Side-chain preferences of a nanobody directed at a Brevundimonas NTF2 family protein

The target was a nuclear transport factor 2 (NTF2) family protein from Brevundimonas, and the sequence used may represent a single domain. The site comprised a largely hydrophobic strand and turn, the face of an adjoining helix, and neighbouring strands and loops. The binder was a nanobody, numbered here sequentially like the target, without an antibody numbering scheme. All structures and effects described were computational predictions, and none was checked by experiment.

Target sequence: MIAAALISALTVCEPGAVARTAAEAVDAFMAAYNARDLAAAEAVISPGARIGLGAGLQMTGADLIGNYRTHIFLTEPAYVMRPLQQLAVGDTVAQTEAFTGGPQGTFTGLTVYRVKDGCIVEMSVNT

Starting nanobody: QVQLQESGGGLVQPGGSLRLSCAASGTIGPFGLMGWYRQAPGKERELVASITGSGSTNYAESVEGRFTISRDNVKNTLYLQMNSLKPEDTAMYYCRDVFTNSWGQGTQVTVSS

Co-folded model of the target and the binder:
Amino acid sequence: MIAAALISALTVCEPGAVARTAAEAVDAFMAAYNARDLAAAEAVISPGARIGLGAGLQMTGADLIGNYRTHIFLTEPAYVMRPLQQLAVGDTVAQTEAFTGGPQGTFTGLTVYRVKDGCIVEMSVNT
Amino acid sequence: QVQLQESGGGLVQPGGSLRLSCAASGTIGPFGLMGWYRQAPGKERELVASITGSGSTNYAESVEGRFTISRDNVKNTLYLQMNSLKPEDTAMYYCRDVFTNSWGQGTQVTVSS
């Protein structure tokens, strides 16, 4: 029982649980998405993360993970999220990204990430 | 490129109902996150409701309990059921595909006696 509880706790990203740079956290997120690895995504995205999607739309990290589990990882398995350019300063990462390989063609965007103690706590997604 | 076409707007009395539709064609963003927005004359465009690909919904406080956002993934259509309409709901209503940042042309909803 204790081992199972510890395994469950390790799937949630809490600041300070994993020593890594902001860039490493964003790279881990890219890898988790591309592997369709929900546990790895949960381990890098804080459930309380604030995710801005423009025009006043916001969601939480928990909402994003839920969307991955029930929709994106089931219905869009062909898309690959490809980082194009990455700039990192302290806890901030600005990255252009392309989603490629799917039946609907390529689209790109710029995301600004804030990372606190190894966890993504903010995303500003700009397409 | 996704193309979005709203329909279902019109003139309705206070307390009435309307159902808006947003038909999506072409390349829809892979994440399924969509929203309804409205813009009254002289005001900024505001979020009314959003829905994730998983079906999770969020509503502006001014419409919660009266409006229901839903989707039909087979028909590729987003809906907004609007009940108990009030004059302050009068606006141009737009749908948005979030990850492509694509907007429809809008459908007018007018609530007046």

In the starting model, the binder's CDR1 lay against target N67, I72, Y79, F99 and F107, while binder L33, Y37, L47 and V98 covered the target segment from L53 to M59. Every change was made in the binder, and each variant was built on and compared with the incumbent, the best design up to that point.

The first variant, S50D with T100A, was predicted to be strongly deleterious. Binder S50 in CDR2 had only grazed target L57, as T100 in CDR3 had grazed target T127, yet no reliable complex could be modelled. A carboxylate beside leucine may be costly, although the two changes were not separated.

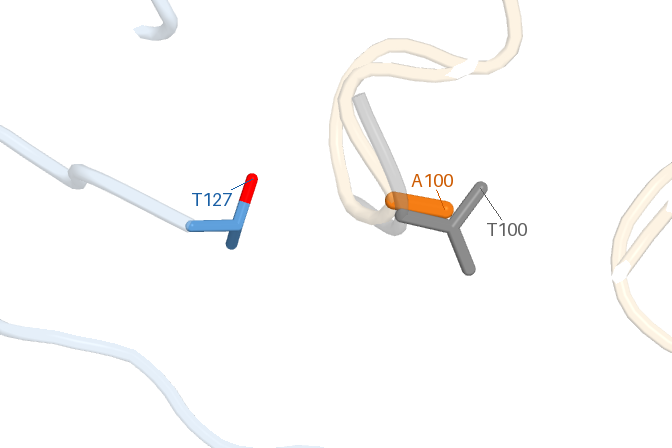
T100A near target T127, overlaid on the earlier pose, with the old side chain gray, the new one orange and target residues blue. The close-ups each come from a single predicted structure, whose polar contacts are dashed; the description keeps to bonds found in a majority of the models.

L33I with S54N was expected to enhance affinity. In CDR1, the branched I33 still packed against target L53 and M59 but no longer against L57, which binder V98 also released. In CDR2, N54 preserved the serine's hydrogen bond to target T70. These contacts did not explain the gain, but both changes passed into the new incumbent.

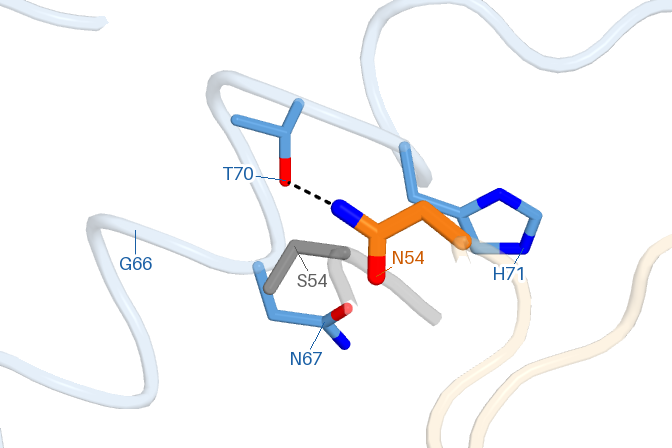
S54N beside target G66, N67, T70 and H71.

D97N and F99L, both in CDR3, reduced predicted binding. Binder F99 had rested on target F99 and F107, with a backbone hydrogen bond to T127. The pose shifted, placing the leucine among target L53, L64, N67, Y68 and I72, while binder N97 lost the aspartate's faint contact with target Q104. The new arrangement apparently did not repay the lost aromatic packing.

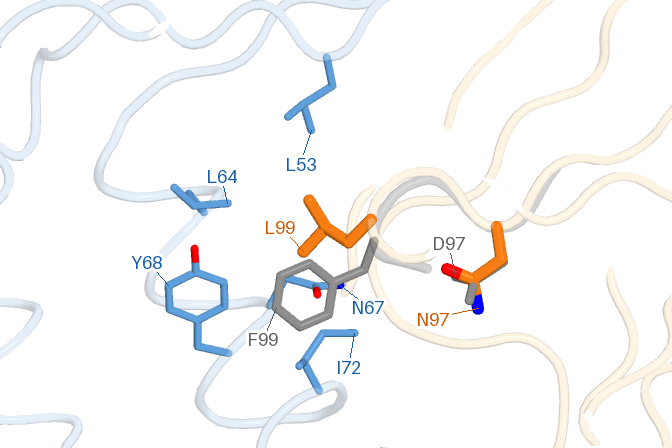
F99L and D97N with target L53, L64, N67, Y68 and I72, the old binder overlaid on the new pose.

S50L alone was predicted to be highly damaging. The serine's marginal contact with target L57 gave way to a model with no dependable pose. As both leucine and aspartate had now fared badly here, limited room seemed a likelier cause than polarity.

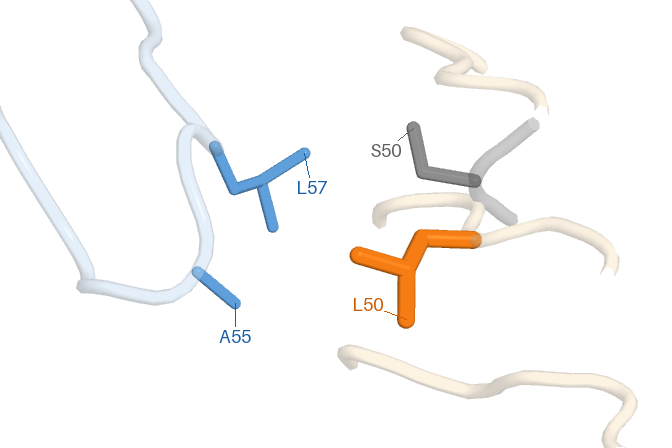
S50L next to target A55 and L57.

For G32S with F99V, predicted binding was greatly reduced, and the binder could not be placed with confidence. G32 in CDR1 had lain just within reach of target I72. Serine may have crowded that loop, or valine may have been too short to replace the binder's ring against target F99 and F107.

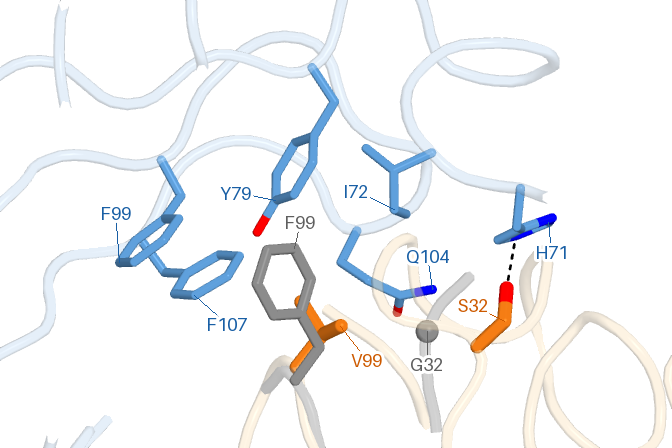
F99V and G32S with target I72, Y79, F99 and F107.

I33L with V98F was predicted to be very harmful. Binder I33 and V98 had both packed on target L53, with I33 also covering M59, and no credible pose remained. A phenyl ring may have overfilled this shared space, though the return to leucine could also have contributed.

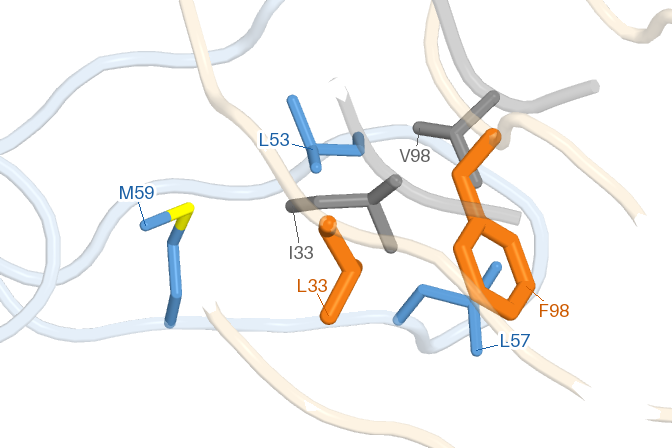
I33L and V98F facing target L53, L57 and M59.

The pairing of F31S and R96I was expected to reduce affinity sharply. In the incumbent, F31 of CDR1 only brushed target H71, while R96 of CDR3 donated hydrogen bonds to the backbone of target L53 and G54. The variant removed both an aromatic ring and those donors, and its binding mode was unresolved.

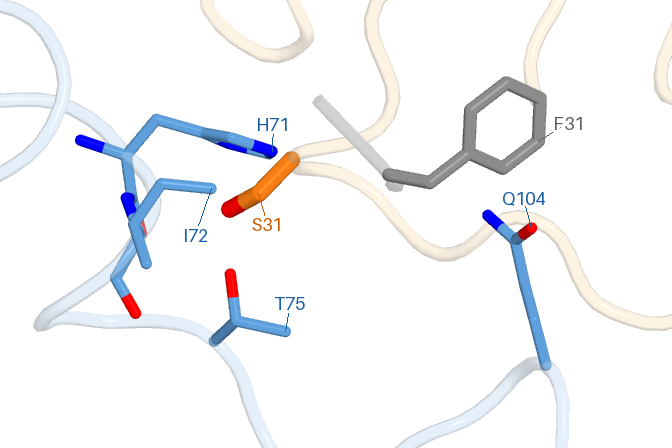
F31S near target H71, I72, T75 and Q104, overlaid on the earlier pose.

N58R with R96N was predicted to be beneficial. N58 in CDR2 had made no lasting contact, whereas the longer arginine packed along target Q58 and hydrogen-bonded to its backbone. N96 gave up the bonds to target L53 and G54, which were therefore dispensable in this combination. Binder T27 also gained a hydrogen bond to target E76, and the backbone of binder G32 one to target N67. Both changes were carried forward.

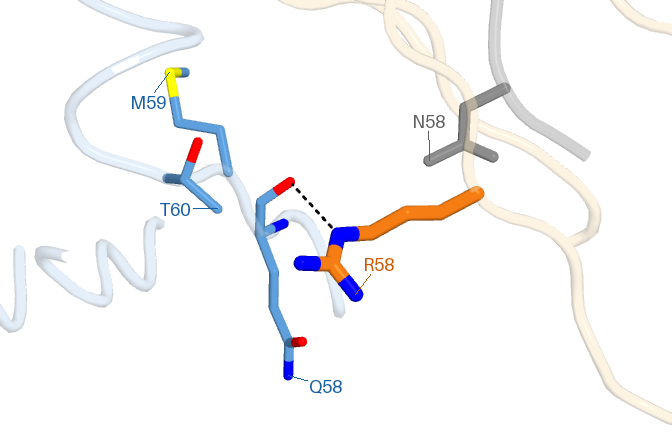
N58R alongside target Q58, M59 and T60.

The CDR1 changes T27I and I28L left predicted binding essentially unchanged. I27 replaced the threonine's hydrogen bond to target E76 with packing and stayed against P103. L28 exchanged a backbone bond to target E76 for packing on H71. Nonpolar contacts seemed to offset the lost polar ones, and the incumbent was retained.

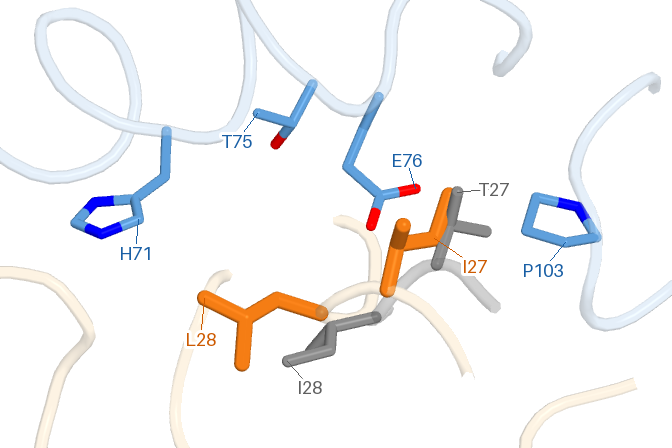
T27I and I28L with target H71, T75, E76 and P103.

I28K with S50K was predicted to be severely deleterious. Binder I28 had bonded through its backbone to target E76 and S50 had skimmed target L57, but the variant had no trustworthy pose. A long, charged lysine at position 50 was a plausible cause, consistent with a cramped site, though I28K was not examined alone.

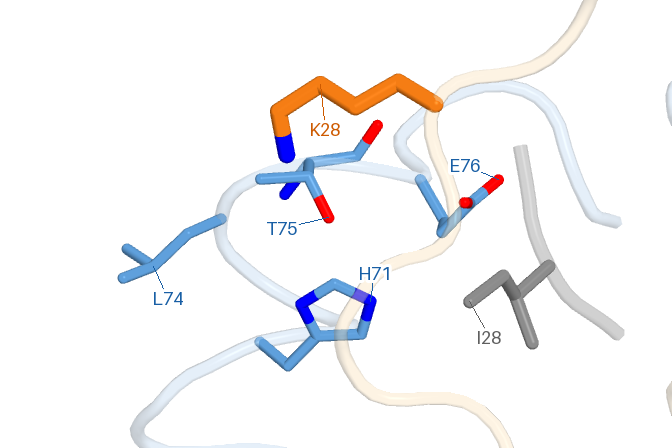
I28K near target H71, L74, T75 and E76, overlaid on the earlier pose.

I28L with P30Y was predicted to be neutral. Binder L28 again met target H71, and its backbone bonded to Y79 in place of E76. Y30 kept the proline's packing on target Y79, F99 and F107 and added hydrogen bonds to the target backbone at T100, G101, G102 and G105. This richer network brought no net gain, perhaps because burying polar groups has its own cost, and neither change was kept.

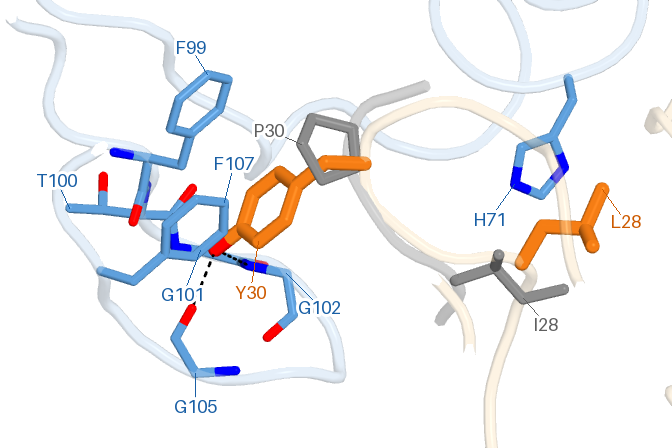
P30Y and I28L with target H71, F99, T100, G101, G102, G105 and F107.

Combining I33F and R58S was predicted to be highly damaging, and left no convincing complex. Binder I33 had by now settled against target L57 and M59, where a rigid ring might not fit. Serine was also probably too short to reproduce the arginine's contacts with target Q58.

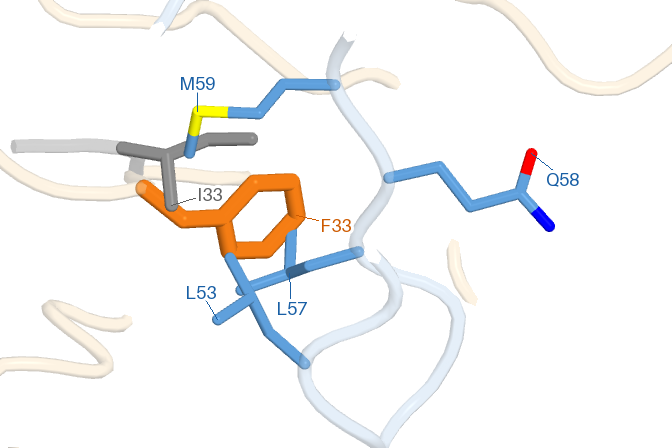
I33F facing target L53, L57, Q58 and M59, overlaid on the earlier pose.

P30V with V98I was expected to reduce affinity. V30 kept target Y79 and F99 but lost F107, and the neighbouring binder F31 slipped off target F99. I98 added target L53 to the valine's contact with L57. Looser packing of CDR1 on the aromatic cluster may have outweighed that addition.

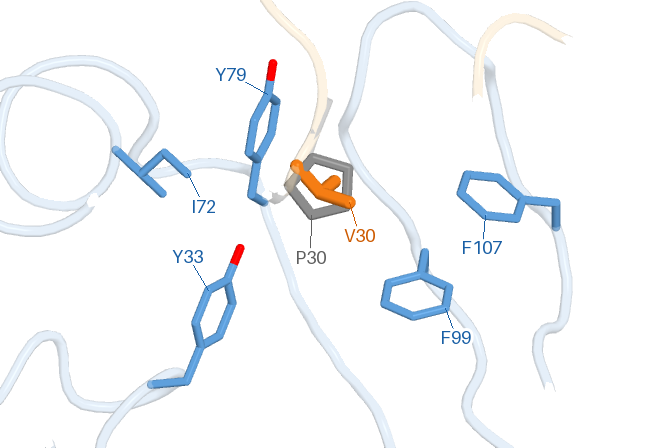
P30V among target Y33, I72, Y79, F99 and F107.

With N54R alone, predicted binding was much reduced. The asparagine had packed on target G66 and bonded through its backbone to N67, whereas the arginine variant found no reliable pose. A long cationic side chain presumably suited this close approach to the helix poorly.

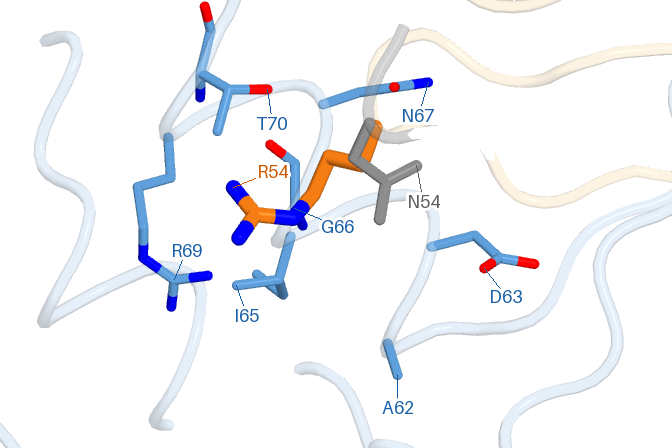
N54R by target D63, G66, N67, R69 and T70, overlaid on the earlier pose.

I33L with N54S, which restored both starting residues, was predicted to be strongly deleterious. Binder L33 reached target L53 and Q58 as well as L57 and M59. S54 kept the backbone bond to target N67 but lost the packing on G66, and binder T27 lost its bond to target E76. The contacts hardly accounted for so large a drop, which nonetheless reinforced the preference for I33 and N54 together.

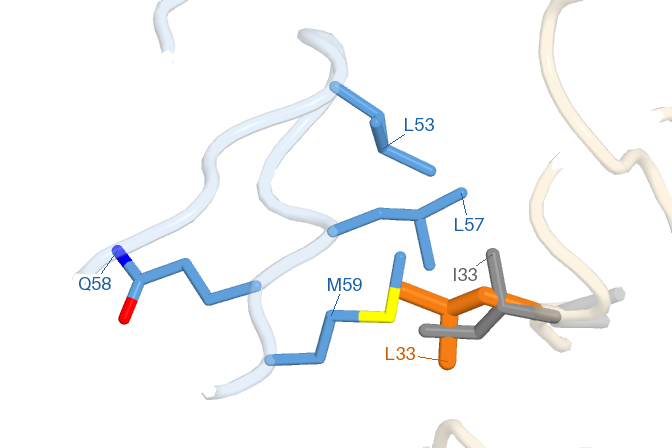
I33L against target L53, L57, Q58 and M59.

G32T with T52N was expected to reduce affinity greatly. The backbone of binder G32 had bonded to target N67, and T52 in CDR2 had packed on target D63. No pose could be trusted afterwards. As with G32S, adding a side chain may have distorted CDR1, but neither replacement of the glycine was isolated.

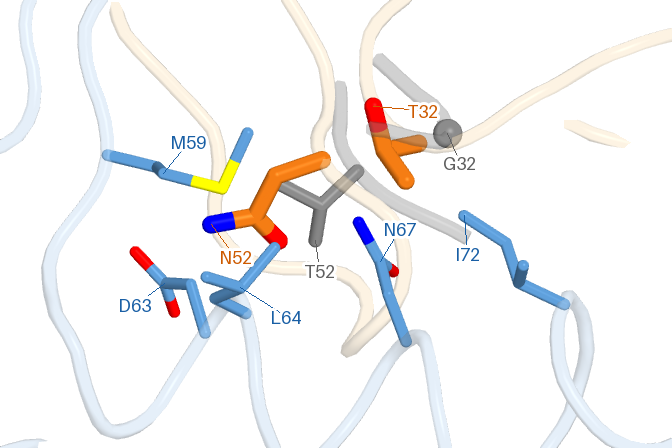
G32T and T52N with target M59, D63, L64, N67 and I72, overlaid on the earlier pose.

I33F by itself was predicted to be very harmful. The isoleucine's packing on target L57 and M59 was replaced by an uncertain binding mode, suggesting too little room for an aromatic ring. This change could thus account for the earlier result with R58S, leaving the serine's effect unknown.

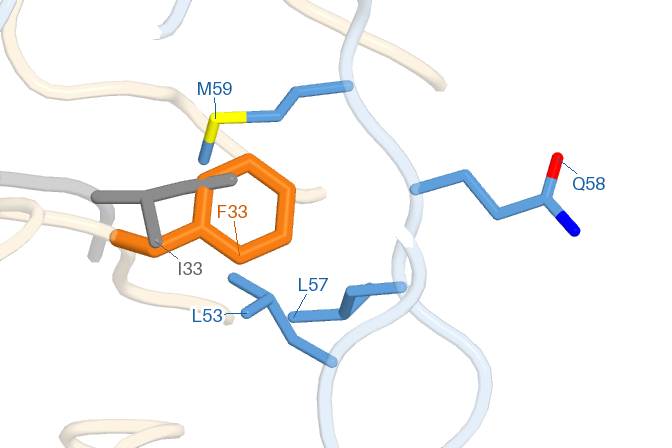
I33F beside target L53, L57, Q58 and M59.

G53Y in CDR2 was predicted to be advantageous. The glycine had offered only a backbone bond to target N67, whereas the tyrosine lay on target T70 and H71, plausibly covering helix surface that glycine could not. Binder G32 and N54 also lost their bonds to N67, but CDR1 gained backbone bonds from P30 to target N67 and from I28 to target Y79, and binder F31 reached target M59. The variant became the incumbent.

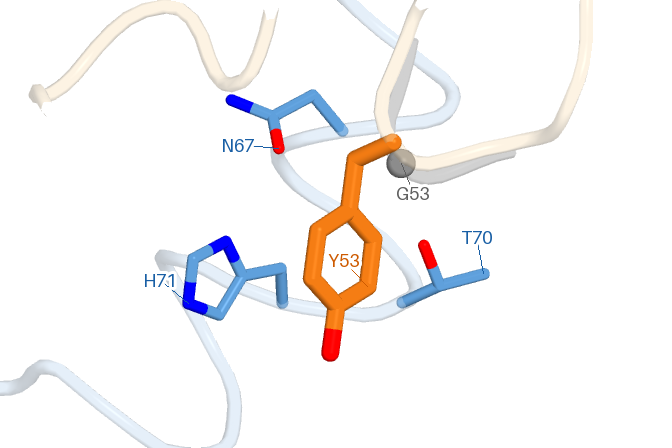
G53Y with target N67, T70 and H71.

This variant was the best overall. It carried L33I, G53Y, S54N, N58R and R96N, had a confidently modelled interface, and was predicted to bind far better than the starting design.

Final nanobody: QVQLQESGGGLVQPGGSLRLSCAASGTIGPFGIMGWYRQAPGKERELVASITYNGSTRYAESVEGRFTISRDNVKNTLYLQMNSLKPEDTAMYYCNDVFTNSWGQGTQVTVSS

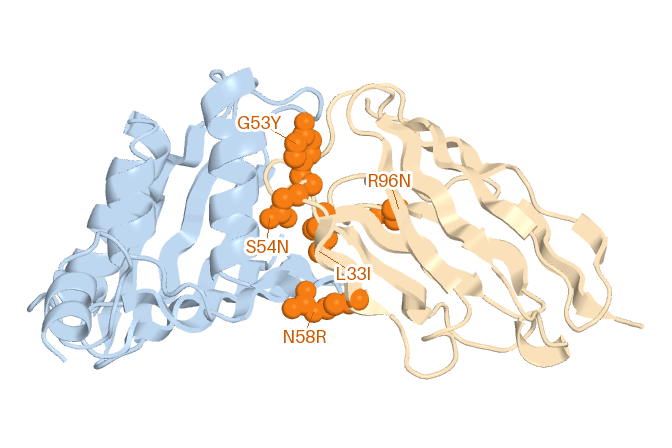
The final complex, with the target pale blue, the binder pale orange and side chains differing from the start as orange spheres.

The predictions favored a hydrophobic centre, with binder F31 against target L53, M59, L64, F99 and V125, compact aliphatic I33 and V98 on target L57, and binder F99 on target F107. Binder P30 lay on target Y79, where tyrosine had also been tolerated, and framework Y37 and L47 held the target's A55 to L57 turn. Along the helix, the models favored an aromatic residue at binder position 53 over target T70 and H71, asparagine at 54 beside G66, and backbone hydrogen bonds to N67. Arginine at binder position 58 along target Q58 was favored in combination with N96, while positions 27 and 28 accepted some aliphatic changes. The clearest things to avoid were leucine at 50, phenylalanine at 33 and arginine at 54. Paired changes argued more tentatively against charge at 50, replacing G32 or F31, enlarging V98 and shrinking binder F99.